Researcher: The target is a Trichoderma protein containing an NADH:ubiquinone oxidoreductase intermediate-associated protein 30 domain, and the binder is a nanobody.

Target sequence: MSLPTLNHVFTMAITPKEPVNTGETPRGKANWFEISDGTITGADGEHIADVLSGGGDYLTRYVDDNVAEVDMRLIAKDSAGDLMRLTVSGYDYLDRATMLALDGRAGEDPGNSNSGVTEPYGFEVLKFNTASQKYRWLNFAVLLARVKFVVGNAGIESVVYTTYQVCN

Starting nanobody: QVQLQESGGGLVQAGGSLRLSCAASGYTFSTYAMAWYRQAPGKEREFVAAILSVGVTSYADSVKGRFTISRDNAKNTVYLQMNSLKPEDTAVYYCAANVKLSGTWERYWGQGTQVTVSS

Here is the predicted structure of the unmutated complex.
Amino acid sequence: MSLPTLNHVFTMAITPKEPVNTGETPRGKANWFEISDGTITGADGEHIADVLSGGGDYLTRYVDDNVAEVDMRLIAKDSAGDLMRLTVSGYDYLDRATMLALDGRAGEDPGNSNSGVTEPYGFEVLKFNTASQKYRWLNFAVLLARVKFVVGNAGIESVVYTTYQVCN
Amino acid sequence: QVQLQESGGGLVQAGGSLRLSCAASGYTFSTYAMAWYRQAPGKEREFVAAILSVGVTSYADSVKGRFTISRDNAKNTVYLQMNSLKPEDTAVYYCAANVKLSGTWERYWGQGTQVTVSS
């Protein structure tokens, strides 16, 4: 029996607002990570949808393990005007630059301020709910994203979800 | 008004290298993704590589490790560095962009540049 395959189907890139957090609590450190905008671009470079503002990630951080647990919800709108509701869940192992940015301390690690070369573990599952005829197939696709935080001196500039469909 | 102009194609022996350029005008280049496609005779146009405005790249499996896409926002130019070329890389290469003008996304193509790899 062969392994399932992963076919790149789209990339989502979001622009976040400055994150806030609760500080440490008995339930972890919670961040709110609001989305200002973004795009969903097909693997072939075609524009699929614009990500609308107002969504966000109720991210839980497990500080001792340098792990973030994702609970993100957002709305996107395709070129035909059809809305797509997305939910995103998974785990990201955070590098130091990203941890600092989430704490409002971006730029305090100059040795890690470049576009990182290491690929930290960050994988998330995306689920779509849409009435779009063109993108109806997304409703029942098993979608796995490799996640990258693009971190600059002023904070997180983008979060990029390179998204694959799991296929036979 | 949006214009994409490829250059740098030519004839090269297998194992050789070429660098393609695509000059863009008529829009805010730095805010949009750019892509390269190719079309061999008798075949459908196929994706080669893409680069997002934030610098994230993607590649077709057939070119991974041999081709590198890059961009220079100061020159409004996207590049495709092609190394270890094979005869199957022979095609017309096109650059492309999806650009949002007046609220509407449209796909734009260059005119293409011929790459011929001889054995």

Where is the site?

Modeller: It spans several target strands and the loop from Ala43 to His47, which includes the acidic Asp44 and Glu46. All structures and binding changes here are computed predictions, not observations.

Researcher: The first trial changes the nanobody by p.Ala33Arg. This CDR1 alanine has no lasting target contact. What happens?

Modeller: The variant is predicted to bind far worse. It cannot be placed reliably, so contacts offer no explanation.

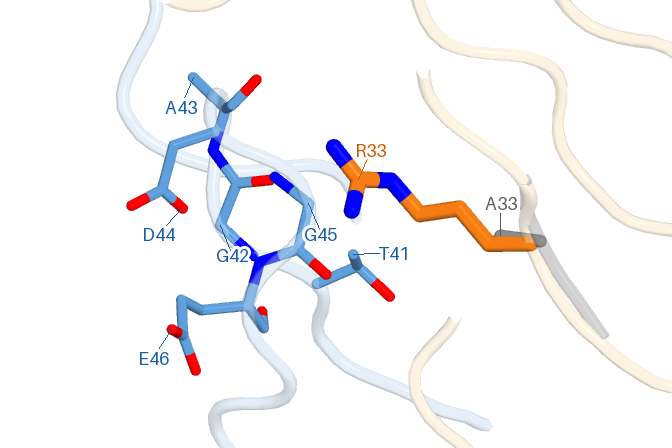
The p.Ala33Arg variant overlaid on the earlier pose, with the old side chain gray, the new one orange and target Thr41 to Glu46 blue. Dashes in these pictures mark polar contacts in a single prediction; the text follows the consensus of the predictions, so the two can differ.

Researcher: What about p.Asn98Tyr in CDR3? The asparagine hydrogen-bonds to the target's Gly45 backbone and rests against Glu46 and His47.

Modeller: The calculation favors it, and it becomes the working design. Tyrosine keeps the packing without the hydrogen bond. The pose shifts: binder Leu52 meets target Thr11 and Thr41, and binder Val54 replaces Val56 against target Val160. That strand contact may outweigh the loop contacts lost by binder Tyr37 and Arg107.

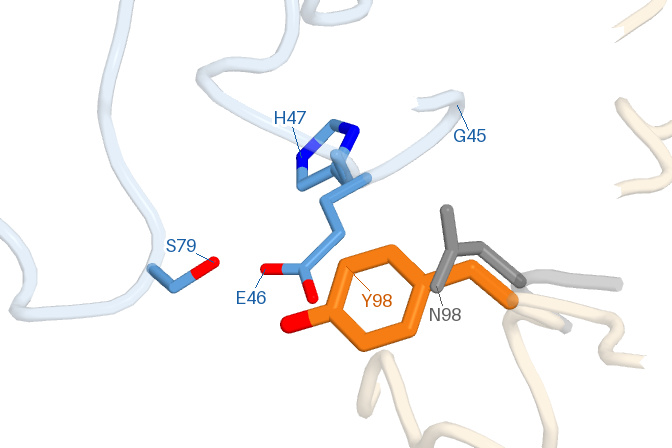
The change p.Asn98Tyr beside target Gly45, Glu46 and His47.

Researcher: And p.Ser58Tyr/p.Tyr98Arg/p.Trp105Ser? Ser58 in CDR2 bonds to the target's Ala43 backbone, Tyr98 touches target Glu46 and His47, and Trp105 in CDR3 engages target Thr39, His47 and Asp50.

Modeller: The set is strongly disfavored by the calculation, with no dependable pose. Three contacting residues change together, so none can be singled out.

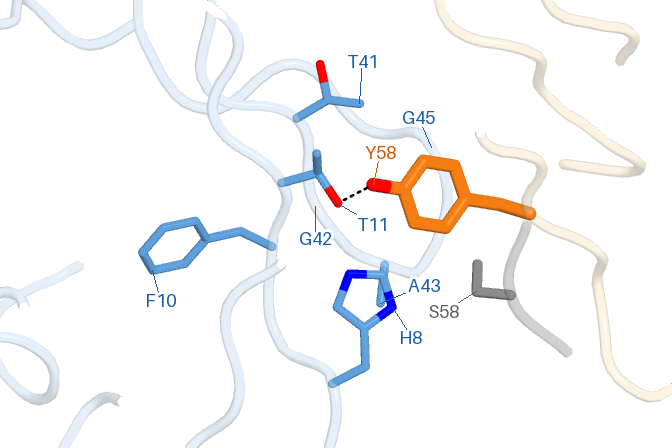
The change p.Ser58Tyr near target His8, Thr11 and Ala43.

Researcher: How does p.Tyr98Ser fare, removing the ring that lies against target Glu46 and His47?

Modeller: It is predicted to bind better and is carried forward. Serine restores the bond to the target's Gly45 backbone, and binder Arg107 settles against target Glu46, though binder Trp105 loses packing against target Asp50. A small polar residue may fit this loop more comfortably.

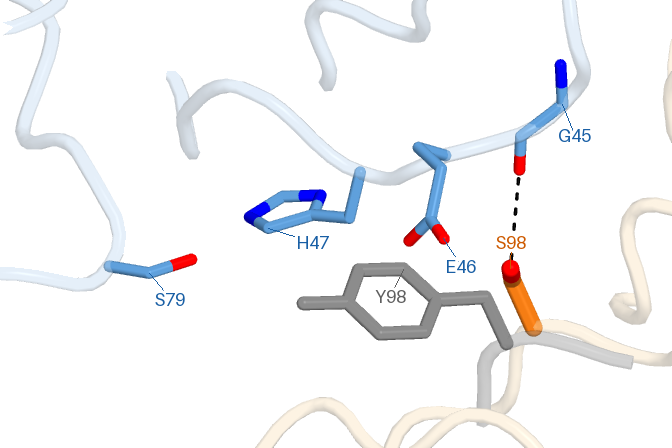
The change p.Tyr98Ser with target Gly45, Glu46 and His47.

Researcher: What of p.Thr31Ser, at a CDR1 position without persistent target contact?

Modeller: It is predicted to be tolerated, with essentially no difference, probably because serine also stays clear of the target. The working design keeps threonine.

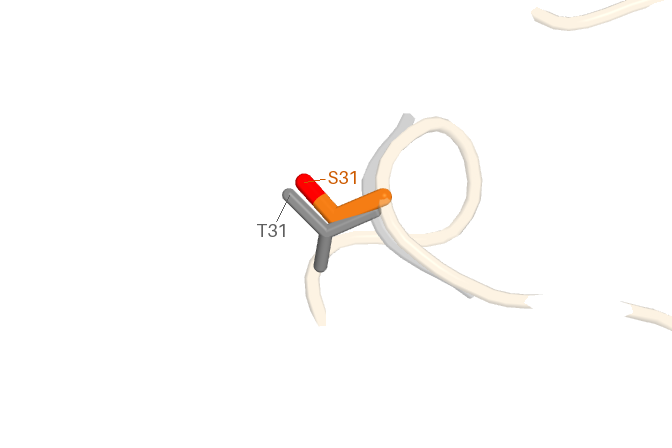
The change p.Thr31Ser, with no target residue close enough to draw.

Researcher: What does p.Ala33Arg do in this working design, where the alanine touches target Gly45?

Modeller: Predicted binding is worse. Arginine hydrogen-bonds to target Thr39, Thr41 and His47, but those bonds may not repay the cost of confining a long, charged side chain in this setting.

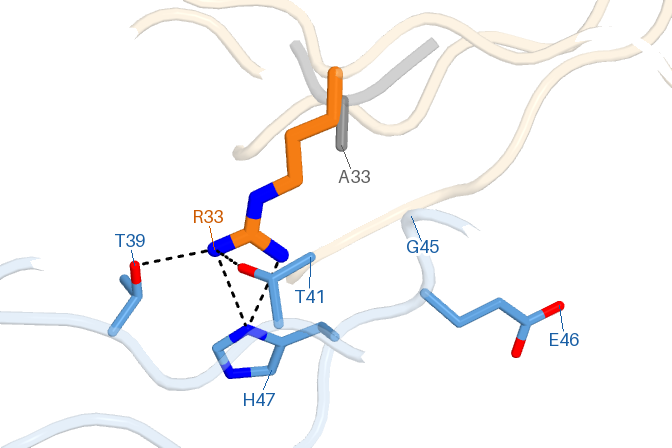
The change p.Ala33Arg among target Thr39, Thr41 and His47.

Researcher: And p.Ser58Thr? The serine sits against target Ala43 and bonds to its backbone.

Modeller: The calculation disfavors it. Threonine keeps the bond and reaches target His8, but no longer nestles against Ala43. Its extra methyl may disturb a close fit.

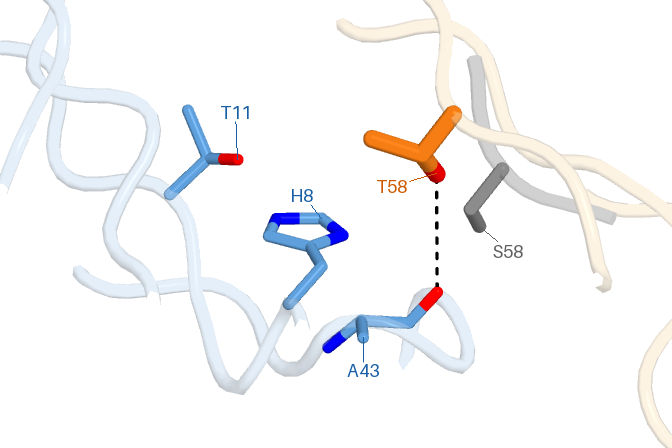
The change p.Ser58Thr with target His8, Thr11 and Ala43.

Researcher: How about p.Ala33Arg/p.Val99Thr/p.Ser102Gly? Ala33 touches target Gly45, while the two CDR3 residues have no stable contact.

Modeller: Together they are predicted to be very damaging. No trustworthy pose emerges, leaving the cause open.

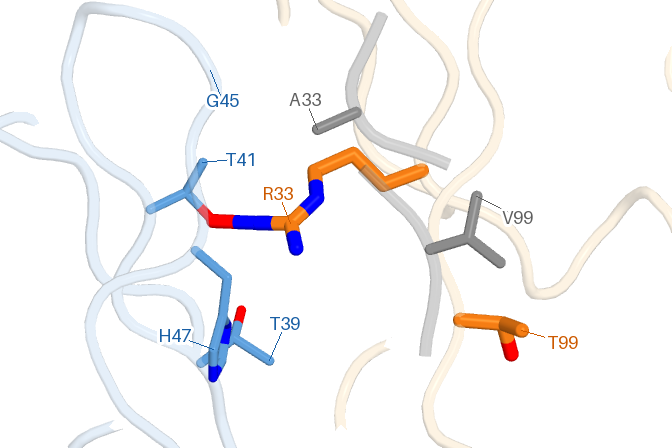
The changes p.Ala33Arg/p.Val99Thr with target Thr39, Thr41, Gly45 and His47.

Researcher: What happens with p.Trp105Gln? The tryptophan lies against target Thr39 and His47 and hydrogen-bonds to His47 and Asp50.

Modeller: That variant is predicted to bind much worse. Glutamine retains only packing against His47. The indole probably supplies both a broad surface and a well-placed hydrogen-bond donor, which a flexible amide cannot match.

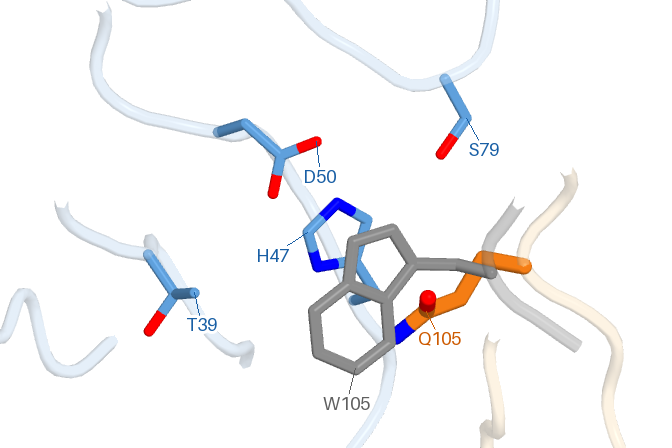
The change p.Trp105Gln beside target Thr39, His47 and Asp50.

Researcher: And p.Ala33Asp/p.Val56Ile/p.Trp105Tyr? Ala33 meets target Gly45, Val56 in CDR2 meets target Thr11, and Trp105 has the contacts just described.

Modeller: The combination is disfavored by the calculation. Aspartate only grazes target Thr41 and Gly45, isoleucine adds target Val160, and tyrosine merely rests against target His47. Losing the tryptophan's bonds is a plausible cause, though not isolated here.

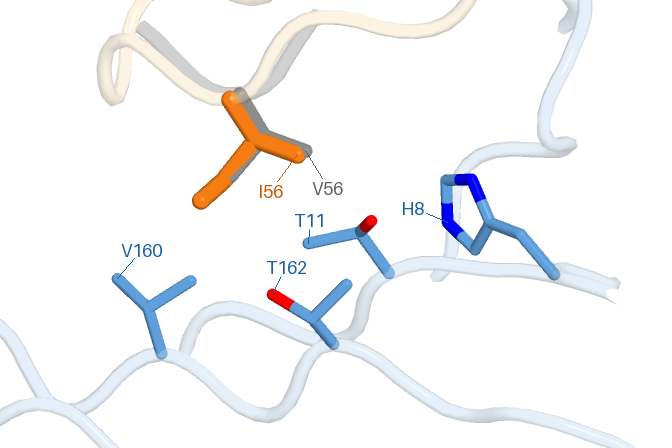
The change p.Val56Ile near target Thr11 and Val160.

Researcher: What about p.Val54Pro/p.Ser98Thr/p.Arg107Leu? Val54 in CDR2 touches target Val160, and Ser98 bonds to target Gly45. Arg107 in CDR3 bonds to the target's Asp44 backbone and forms a salt bridge with Glu46.

Modeller: It is predicted to bind worse. Proline keeps the Val160 contact, but threonine only brushes the loop and leucine has no lasting partner. The lost polar contacts may be responsible.

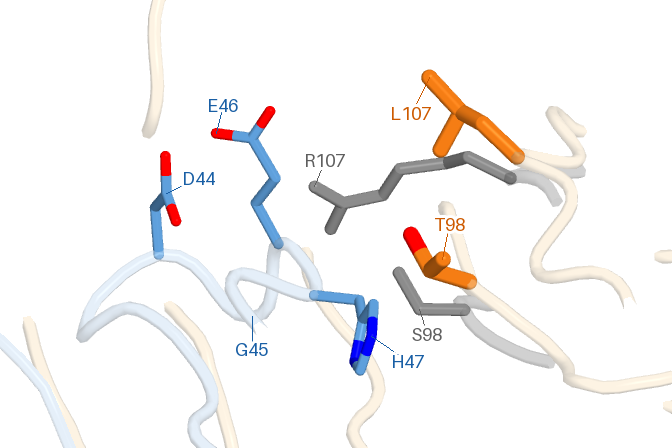
The changes p.Ser98Thr/p.Arg107Leu along target Asp44 to His47.

Researcher: And p.Leu52Phe/p.Val56Leu/p.Arg107Trp? Leu52 in CDR2 touches target Thr11 and Thr41, Val56 shares Thr11, and Arg107 holds target Asp44 and Glu46.

Modeller: This set is predicted to be damaging. Phenylalanine adds target His8 and Ala43, leucine adds target Thr162, and tryptophan lies over target Gly45 and Glu46. Binder Tyr37 gains a bond to target Asp44, while binder Ala50 loses contact there. The added bulk may not compensate for arginine's polar interactions.

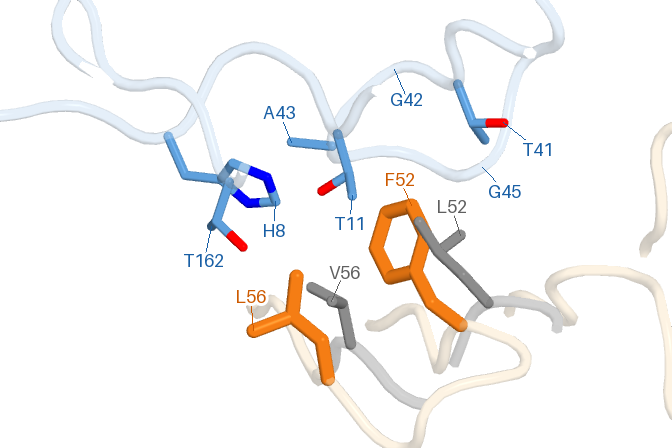
The changes p.Leu52Phe/p.Val56Leu with target His8, Thr11, Thr41 and Thr162.

Researcher: How does p.Ala50Trp/p.Leu52Thr/p.Val56Gln fare? In CDR2, Ala50 touches target Asp44, Leu52 target Thr11 and Thr41, and Val56 target Thr11.

Modeller: The calculation heavily disfavors it and gives no reliable placement. Crowding at position 50 or lost nonpolar contact could contribute, but neither is demonstrated.

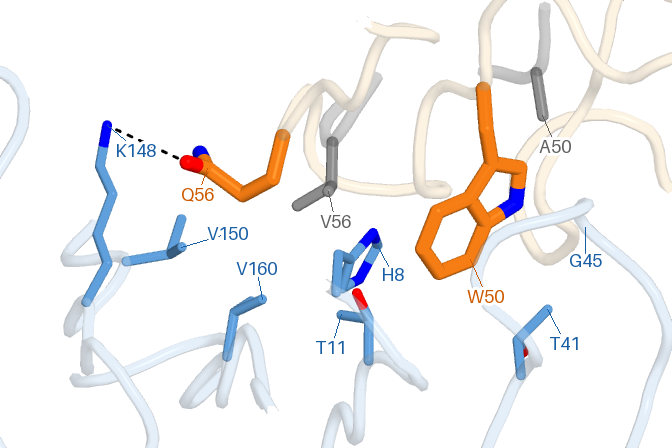
The changes p.Ala50Trp/p.Val56Gln near target Thr11, Thr41, Gly45 and Val160.

Researcher: What of p.Ala33Arg/p.Ser53Asp/p.Val99Thr? Ala33 touches target Gly45, while Ser53 in CDR2 and Val99 lack regular contacts.

Modeller: This is predicted to be advantageous, and all three changes enter the working design. Arginine bonds to target Thr39 and lies against Thr41 and Gly45, while the other two still make no lasting contact. Since arginine alone is disfavored, context seems to matter. Binder Asp53 might balance or orient its charge, but the target contacts do not establish that.

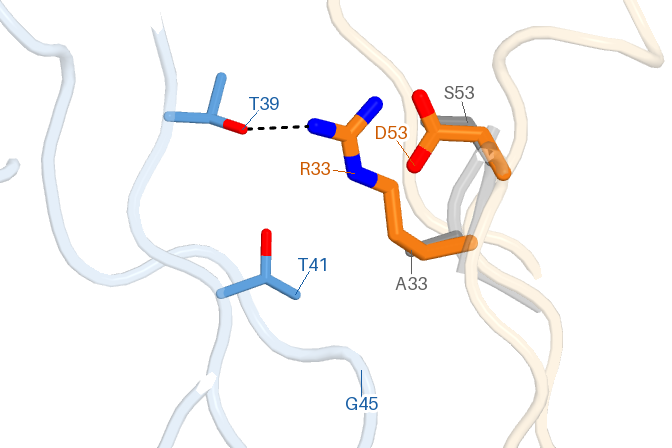
The changes p.Ala33Arg/p.Ser53Asp with target Thr39, Thr41 and Gly45.

Researcher: And p.Leu52Phe alone, where leucine rests against target Thr11 and Thr41?

Modeller: Binding is predicted to be far worse. The ring keeps both contacts and adds target Ala43. However, binder Arg33 leaves target Gly45, binder Val56 leaves target Thr11, and binder Lys100 loses its salt bridge to target Asp50. The larger side chain seems to unsettle the wider interface.

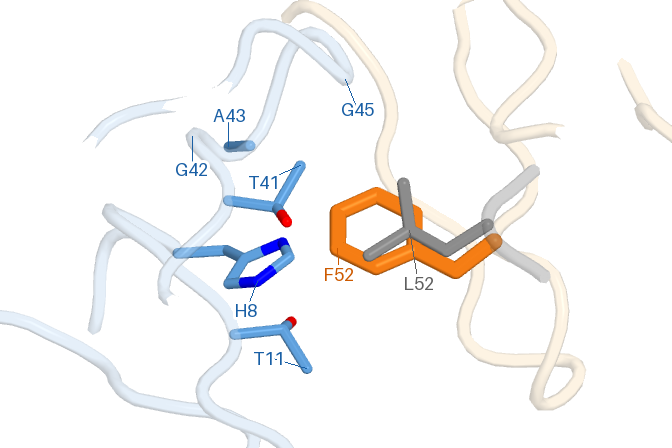
The change p.Leu52Phe beside target Thr11, Thr41 and Ala43.

Researcher: What does p.Ser58Asp do, replacing the serine bonded to the target's Ala43 backbone?

Modeller: It is predicted to be severely damaging, and the pose is unresolved. Aspartate lacks serine's hydroxyl donor and might be repelled by target Asp44.

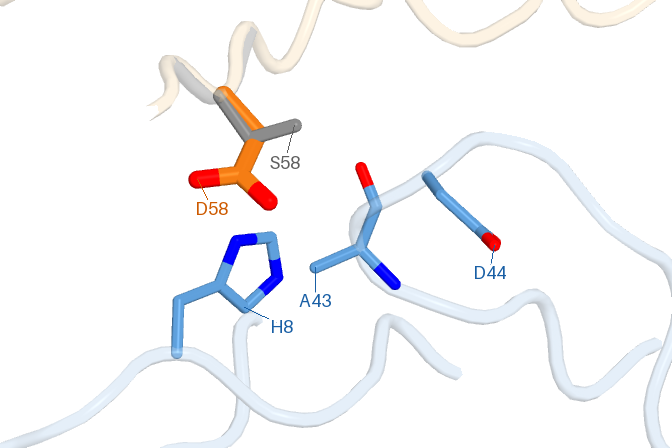
The p.Ser58Asp variant overlaid on the earlier pose, with target His8, Ala43 and Asp44.

Researcher: And p.Ser98Arg? The serine now only skims target Gly45 and Glu46.

Modeller: The calculation strongly disfavors it, with no credible pose despite the acidic loop nearby. Tyrosine is accommodated here in an earlier design, so size alone seems an incomplete explanation. Arginine's charge or shape may matter.

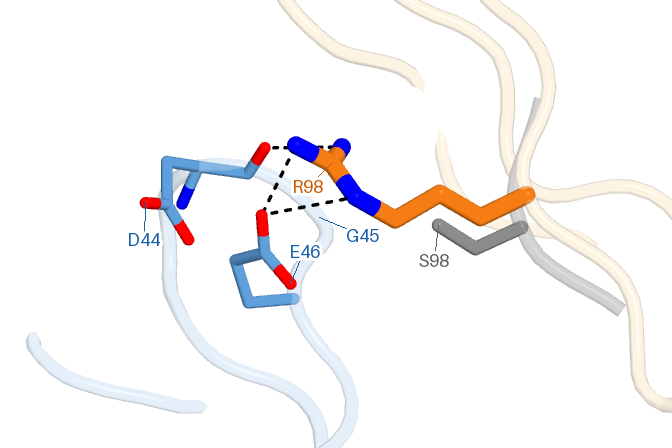
The change p.Ser98Arg near target Asp44, Gly45 and Glu46.

Researcher: Which design comes out best overall?

Modeller: The one carrying p.Ala33Arg/p.Ser53Asp/p.Asn98Ser/p.Val99Thr. It is predicted to bind far better than the starting nanobody, with a confidently modelled interface.

Final sequence: QVQLQESGGGLVQAGGSLRLSCAASGYTFSTYRMAWYRQAPGKEREFVAAILDVGVTSYADSVKGRFTISRDNAKNTVYLQMNSLKPEDTAVYYCAASTKLSGTWERYWGQGTQVTVSS

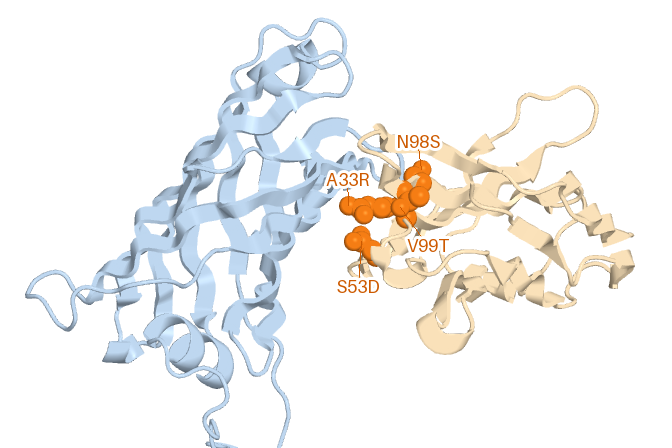
The final complex, with the target pale blue, the binder pale orange and side chains that differ from the start as orange spheres.

Researcher: What does this target want from a binder?

Modeller: In CDR3, the predictions favor Trp105 against target Thr39, His47 and Asp50, and a small polar Ser98 beside the loop. They retain basic Lys100 and Arg107 facing target Asp50 and Glu46, although neither is tested alone.

Across the strands, they favor moderate aliphatic side chains: binder Leu52, Val54 and Val56 over target Thr11, Thr41 and Val160. Binder Ser58 suits the target's Ala43 backbone, while binder Phe47 and Ala50 rest against target Asp44. Binder Arg33 reaches target Thr39 but is favored only alongside p.Ser53Asp/p.Val99Thr.

The predictions argue against replacing the binder's Trp105, and against phenylalanine at 52, threonine or aspartate at 58, and arginine at 98. They favor preserving the fit around the loop over simply adding contacts.